# Mutations in a nanobody against a bacterial DUF4911 domain-containing protein

The nanobody covered a surface of this bacterial DUF4911 domain-containing protein formed by the exposed edge of its N-terminal strand and a neighbouring helical stretch rich in basic side chains.

Target sequence: METIKKFIRVDRREIAFLKFVLEACEGIATMRTIDGPSGTILFSISPGCEHEADRVLRDLEREIMMESVVPGKEYIRRSHEY

Starting nanobody: EVQLVESGGRLVRTGGSLRLSCAASGLTGRLIQQSWFRQAPGKEREVVADIFADDGDTWHADFVKGRFTISRDNAKNTVYLQMNSLKPEDTAVYYCARWELGGLLYREHWGQGTQVTVSS

In silico complex, binder last:
Amino acid sequence: METIKKFIRVDRREIAFLKFVLEACEGIATMRTIDGPSGTILFSISPGCEHEADRVLRDLEREIMMESVVPGKEYIRRSHEY
Amino acid sequence: EVQLVESGGRLVRTGGSLRLSCAASGLTGRLIQQSWFRQAPGKEREVVADIFADDGDTWHADFVKGRFTISRDNAKNTVYLQMNSLKPEDTAVYYCARWELGGLLYREHWGQGTQVTVSS
């Protein structure tokens, strides 16, 4: 079994909006908050949906501040468990 | 295609020991981290231990601290879980997982699991 992962950082106040958007895009990707205070989010992308997920994220970048991040070990550990 | 195969799970008595193995094949990315998870009937899956490839840094969950040890044989591309002082509550299906990096995307791979049963 395989999943594709991407870590991003957003303003923590945008997390609820992001969840709402991804619920509307069911089947493409899911998200999980790794660290609420920093706004660090883990995206789990369905294999074969990388193009659609990228398009959704690019559209969101026009509305909210986002950046791709390279996680430290602590965040990788949190991605397995809350 | 990456494949992870766990082995070594069996029935053991309380206080016993067991070593799990997870062999990987078909690797295409840079290894970041390997881990062991477990899932008991009716419970959520939980992380047991992990190990990072770059420096061998390990972490063990509090509920197995001092009893379980994760280790890795780089030459065999295999991660192990040494399980000592086993208790009935350690009964679960144990899964290995592997994180690889290609570009900015991480790929998480999972094995099919191996059953560990600890009797009273």

All structures and binding effects here were computed, not measured, and may be mistaken. Numbering is sequential along each chain, with no antibody scheme.

In the starting model, CDR3 paired with the target strand at Thr3 and Lys5, and the binder's Trp110 extended that backbone pairing to Met1. CDR2 faced target Lys73, Ile76 and Arg77, while the binder's framework Phe37 lay against target His80.

1. Applied to the starting binder, tryptophan 99 to leucine in CDR3 was predicted to benefit binding. The tryptophan had touched target Lys5, Phe7, Ile76, Ser79 and His80 and hydrogen-bonded to the histidine. Leucine kept only Ile76, and binder Asp57 lost its salt bridge to target Lys73. These losses do not explain the gain, though a smaller side chain may fit more easily between strand and helix. This variant became the running best.

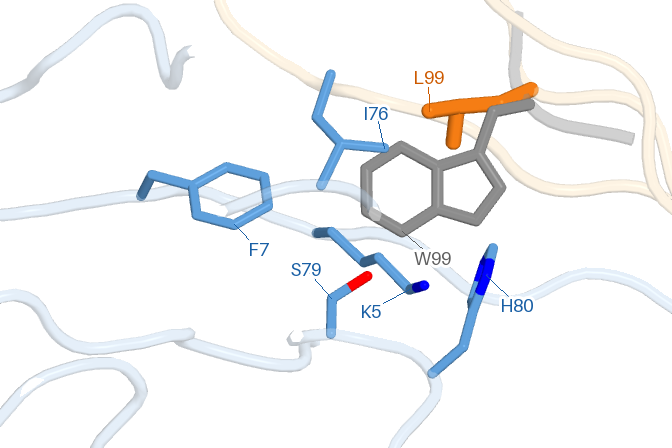
Tryptophan 99 to leucine, with the old side chain gray, the new one orange, and target Lys5, Phe7, Ile76, Ser79 and His80 blue. Here and below, any dashes link polar atoms that lie close in one sampled model; the discussion ignores those that don't recur across predictions.

2. Phenylalanine 52 to methionine in CDR2, set against the running best, left the predicted advantage with the running best. The ring had rested across target Lys73, Ile76 and Arg77, whereas methionine reached only Lys73. The binder's Gln33 gained a hydrogen bond to target His80, and its Asp57 replaced Asp54 in pairing with Lys73. A flexible chain probably covered this helix less well than a flat ring.

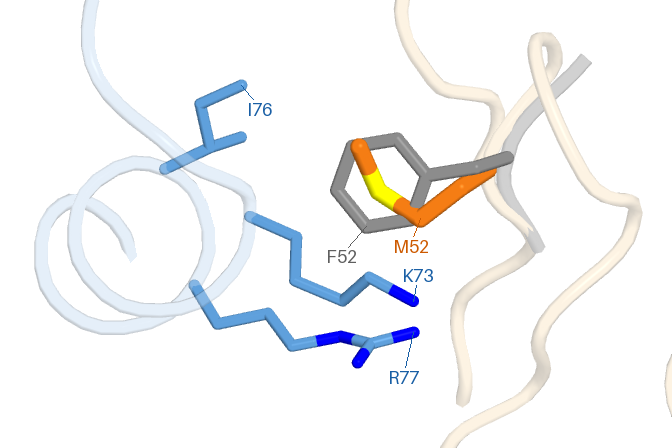
Phenylalanine 52 to methionine, beside target Lys73, Ile76 and Arg77.

3. For aspartate 54 to serine and aspartate 57 to glutamate in CDR2, with glycine 102 to arginine in CDR3, the computed effect was favorable. Binder Ser54 gave up the salt bridge to target Lys73, but the longer Glu57 paired with both Lys73 and Arg77, where aspartate had reached only Arg77. Position 102 made no lasting contact before or after. Extra reach may have helped, though no mutation was isolated. All three were carried forward.

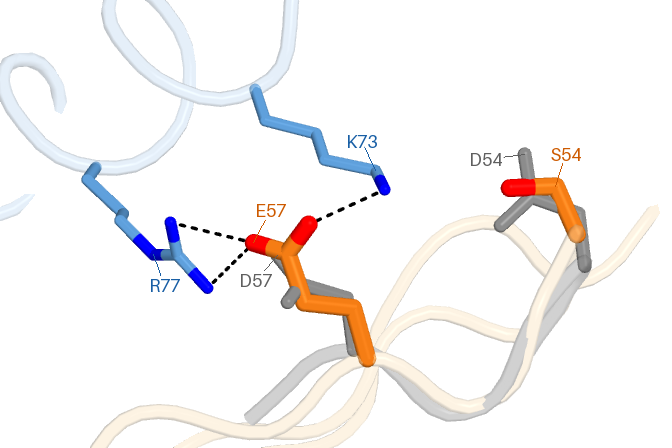
Aspartate 57 to glutamate and aspartate 54 to serine, with target Lys73 and Arg77.

4. Applied together, glutamine 33 to serine in CDR1, glutamate 57 to aspartate and arginine 107 to tyrosine in CDR3 were predicted to be neutral. Serine lost the hydrogen bond to target His80, while aspartate kept the bridges to Lys73 and Arg77. Tyrosine lay against target Glu2 and Ile4 without arginine's salt bridges to Glu2 and Glu50, suggesting those were dispensable. The running best stood.

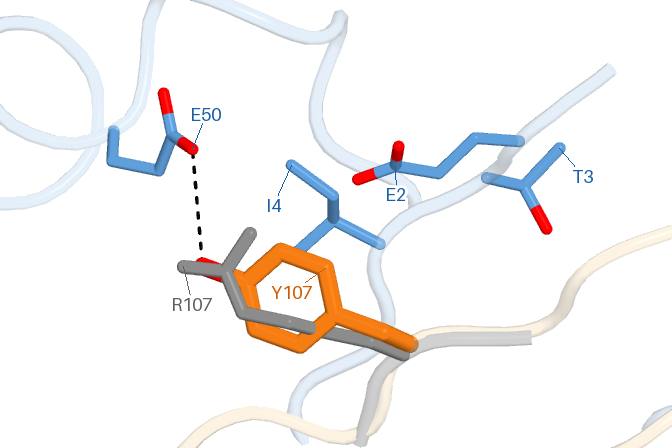
Arginine 107 to tyrosine, with target Glu2, Thr3, Ile4 and Glu50.

5. Serine 54 to aspartate, with leucine 104 to aspartate and arginine 107 to proline in CDR3, gave the variant the predicted advantage over the running best. Binder Asp54 again paired with target Lys73. Where leucine had only grazed the surface, Asp104 formed a salt bridge to target Lys6 and a hydrogen bond to Ser68. Proline simply rested on target Glu2, and binder Arg102 took over the bridge to target Glu50. Better charge matching plausibly contributed, and all three mutations were kept.

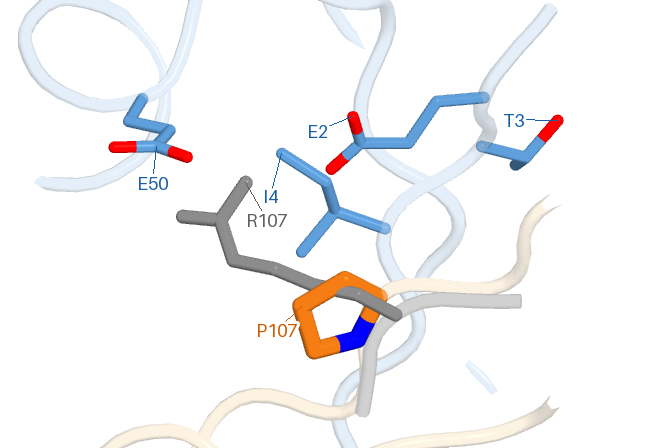
Arginine 107 to proline, with target Glu2, Thr3, Ile4 and Glu50.

6. For isoleucine 32 to threonine in CDR1, the modelled effect was unfavorable. Both side chains only brushed target Ile76, so local contacts do not explain the result. The backbone hydrogen bond from binder Trp110 to target Met1 disappeared, perhaps reflecting an indirect shift in how the nanobody sat.

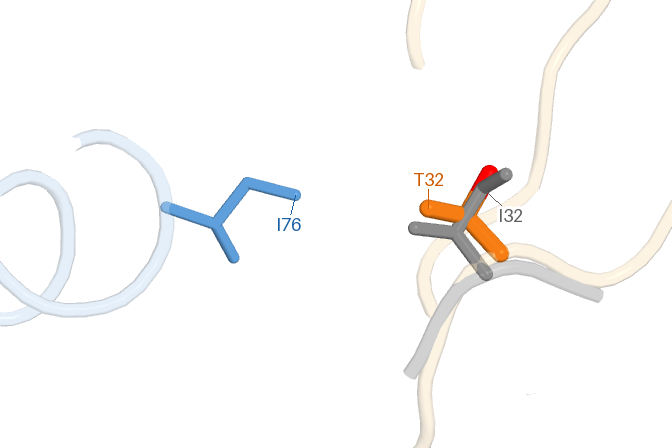
Isoleucine 32 to threonine, near target Ile76.

7. In this binder, glutamine 33 to glutamate, alanine 53 to valine in CDR2 and glutamate 57 to aspartate were predicted to leave binding about the same. Binder Glu33 preserved the hydrogen bond to target His80, and position 53 stayed out of steady contact. Binder Asp57 still paired with target Lys73 and Arg77, though binder Asp54 lost its bridge. The acidic cluster apparently tolerated some rearrangement, and the running best was retained.

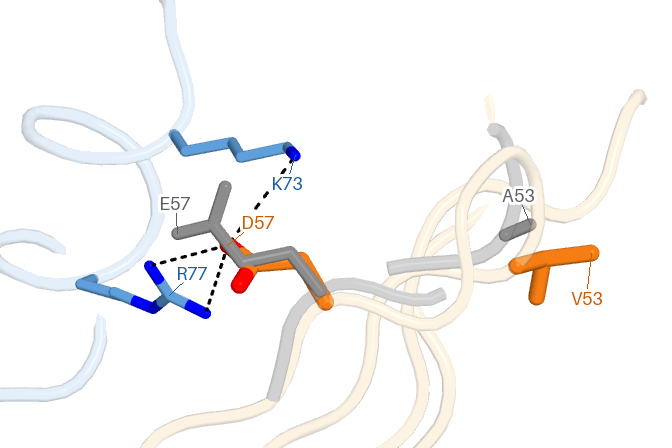
Glutamate 57 to aspartate and alanine 53 to valine, with target Lys73 and Arg77.

8. Phenylalanine 52 to arginine versus the running best gave a large predicted advantage to the running best. Like methionine, arginine touched target Lys73 but not Ile76 or Arg77. Binder Asp54 and Glu57 also lost their respective bridges to target Lys73 and Arg77. Putting a positive charge beside a basic helix probably compounded the loss of the ring.

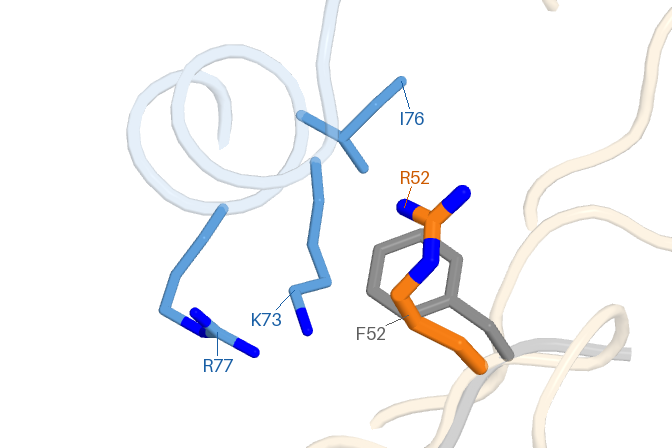
Phenylalanine 52 to arginine, beside target Lys73, Ile76 and Arg77.

9. For glutamate 108 to leucine in CDR3, the computed effect was strongly unfavorable. The backbone hydrogen bond to target Thr3 survived, but the salt bridge to Lys5 and hydrogen bond to His80 gave way to simple packing against the histidine. Binder Phe52 also slipped off target Arg77. This polar site appeared to need the carboxylate.

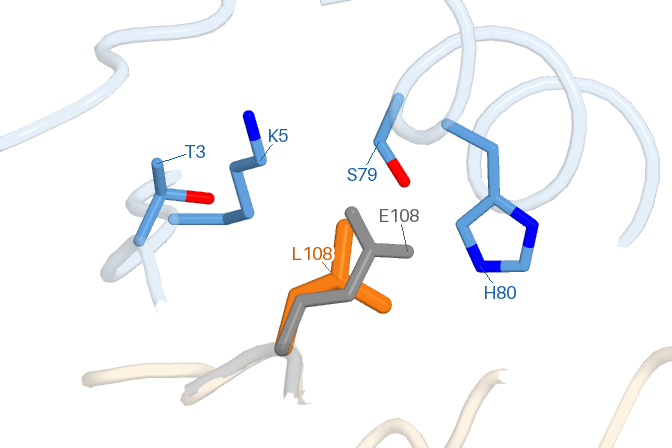
Glutamate 108 to leucine, with target Thr3, Lys5, Ser79 and His80.

10. Applied to the running best, aspartate 104 to glutamine was predicted to be detrimental. Glutamine lay against target Ser68 and still hydrogen-bonded to it, but the salt bridge to Lys6 was gone. That points to charge as the useful property at this position.

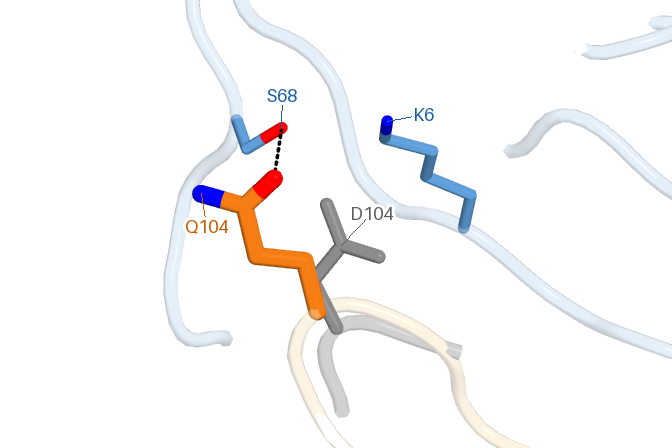
Aspartate 104 to glutamine, with target Lys6 and Ser68.

11. Glutamine 33 to serine, glutamate 57 to tyrosine and histidine 109 to lysine in CDR3 produced a predicted tie with the running best, which stayed in place. Binder Ser35 replaced Gln33 in hydrogen bonding to target His80. Tyrosine traded glutamate's salt bridges for packing on target Lys73, and lysine lost histidine's contact with Glu2, only skimming Met1. Target Arg77 also lost its bridge to binder Asp50 and its contact with Phe52. The contacts do not explain why so much loss was tolerated.

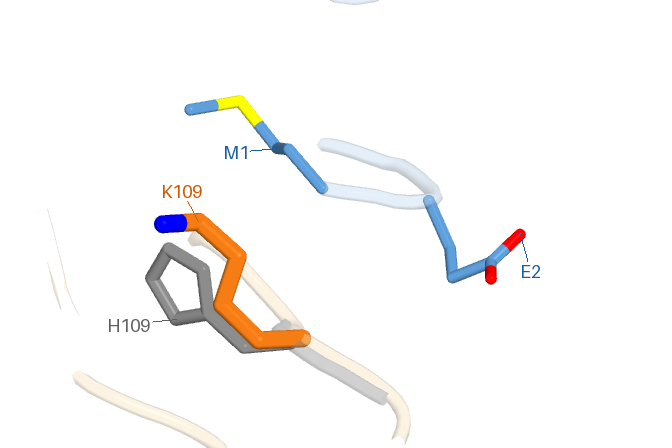
Histidine 109 to lysine, with target Met1 and Glu2.

12. For serine 35 to proline in CDR1, with leucine 99 to phenylalanine and tyrosine 106 to glutamate in CDR3, the predicted effect was strongly unfavorable. Previously the serine had sat near target His80, the leucine against Ile76, and the tyrosine across Lys5, Phe7 and Pro71. The variant could not be placed reliably on the target, so its contacts are unknown. Backbone strain from proline, crowding at 99 or a charge on the tyrosine's nonpolar patch could each have contributed.

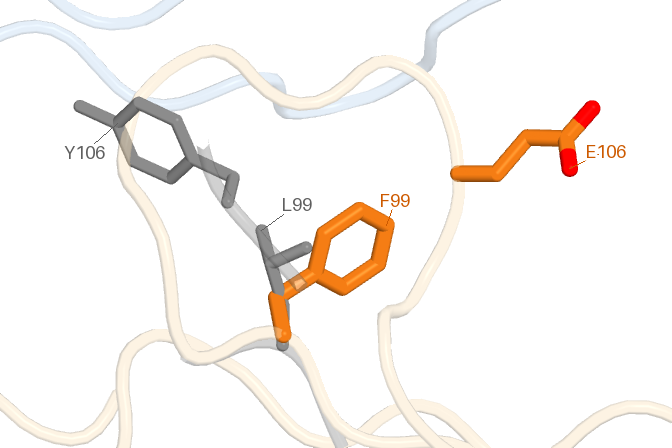
Tyrosine 106 to glutamate and leucine 99 to phenylalanine, with the old binder superimposed on the new pose.

13. Applied together, aspartate 50 to asparagine and threonine 58 to leucine in CDR2, with arginine 102 to serine, were predicted to be highly detrimental. Asparagine still touched target Arg77 but without the salt bridge, leucine lost threonine's marginal contact there, and serine dropped the bridge to target Glu50. Binder Leu99 and Tyr106 came away from target Ile76 and Pro71, and new packing elsewhere did not compensate. Lost charge pairing may have mattered, but the mutations were not separated.

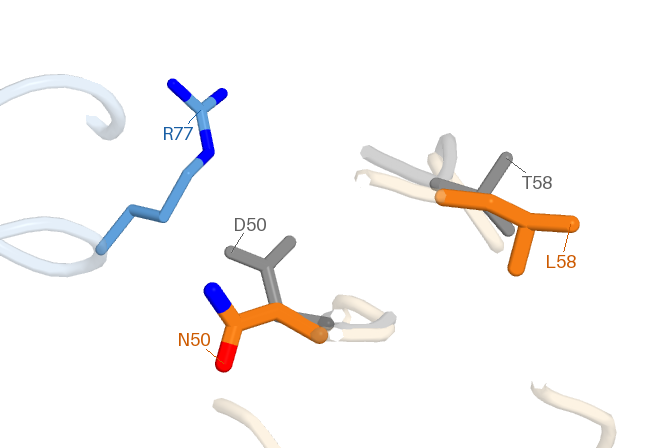
Aspartate 50 to asparagine and threonine 58 to leucine, near target Arg77.

14. Leucine 99 to alanine, tyrosine 106 to threonine and proline 107 to leucine, compared with the running best, fell far behind in predicted binding. Alanine no longer reached target Ile76, threonine kept Lys5 and Phe7 but missed Pro71, and the new leucine touched Ile4 instead of Glu2. Binder Phe52 also left target Ile76 and Arg77. Thinner hydrophobic cover is a likely cause, though no single mutation can be blamed.

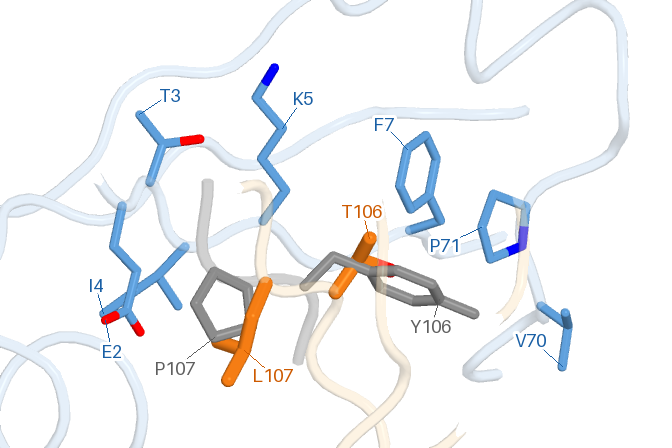
Tyrosine 106 to threonine and proline 107 to leucine, with target Glu2 through Lys5, Phe7, Val70 and Pro71.

15. For isoleucine 32 to asparagine, phenylalanine 52 to glycine and arginine 102 to lysine, the computed effect was strongly unfavorable. The isoleucine had brushed target Ile76, the ring had covered the helix, and the arginine had paired with target Glu50. No dependable arrangement of the complex emerged for comparison. The result agreed with the earlier single mutations at 32 and 52, while the lysine's share remained unknown.

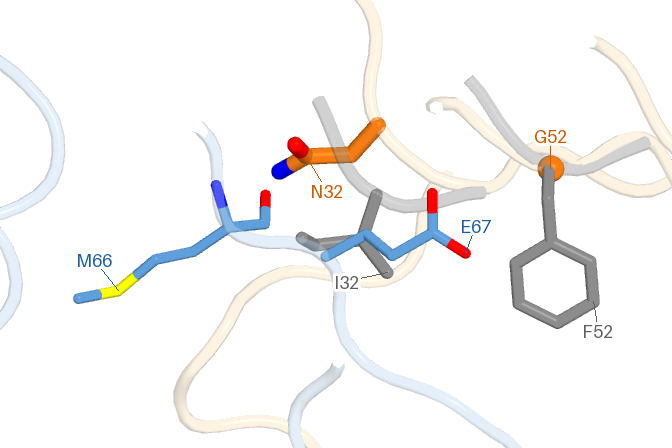
Phenylalanine 52 to glycine and isoleucine 32 to asparagine, with the old binder superimposed on the new pose and target Met66 and Glu67 drawn.

16. Applied to this binder, aspartate 50 to glutamate, proline 107 to arginine and glutamate 108 to threonine were predicted to weaken binding greatly. Binder Glu50 kept the bridge to target Arg77 and hydrogen-bonded to His80, but binder Phe52 and Glu57 lost their hold on Arg77. The new arginine paired with target Glu2 and Glu50, while binder Arg102 lost its bridge. Threonine kept only the backbone bond to target Thr3. As in variant 9, the missing carboxylate at 108 is a plausible cause, though it was not isolated here.

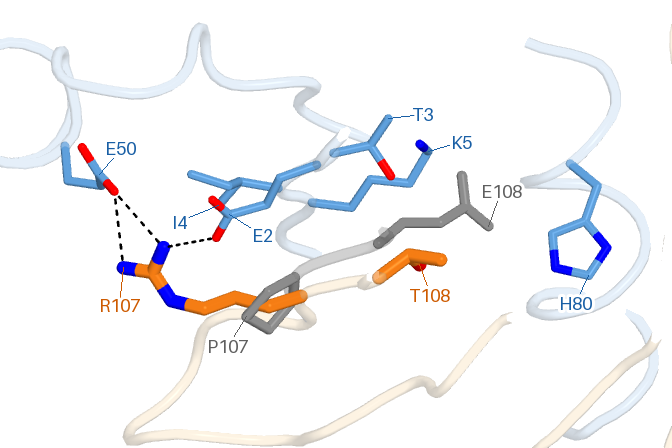
Glutamate 108 to threonine and proline 107 to arginine, with target Glu2 through Lys5, Glu50 and His80.

The best design overall was variant 5, which differed from the start by Glu57, Leu99, Arg102, Asp104 and Pro107. It was predicted to bind far better than the start, with a confidently modelled interface.

Final nanobody: EVQLVESGGRLVRTGGSLRLSCAASGLTGRLIQQSWFRQAPGKEREVVADIFADDGETWHADFVKGRFTISRDNAKNTVYLQMNSLKPEDTAVYYCARLELRGDLYPEHWGQGTQVTVSS

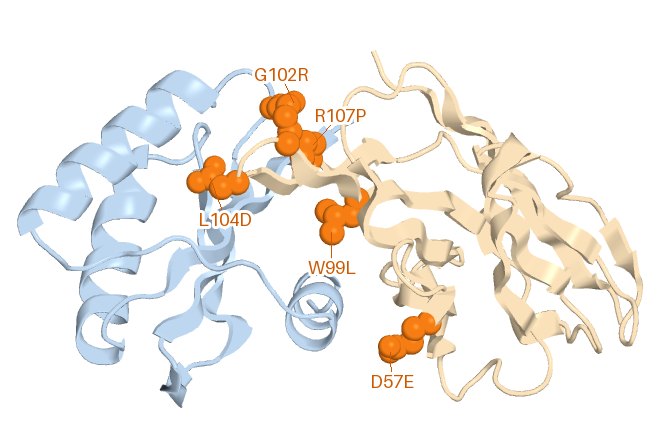
The final complex, with the target pale blue, the binder pale orange and side chains that differ from the start as orange spheres.

Along the target's strand, the predictions favor a CDR3 that pairs backbone to backbone and offers acids to the lysines: binder Glu108 for target Lys5 and His80, and binder Asp104 for target Lys6. They favor leucine over tryptophan at 99, against target Ile76. They also support keeping binder Tyr106 over target Phe7 and Pro71, although that evidence came only from combined mutations.

On the helix, the predictions favor the ring of binder Phe52, surrounded by acids at 50, 54, 55 and 57 that face target Lys73 and Arg77. Binder positions 33, 57 and 107 accepted several side chains, and more contacts did not always mean better predicted binding. The changes to avoid are a positive charge or loss of the ring at 52, removal of the acid at 104 or 108, and a polar replacement for binder Ile32.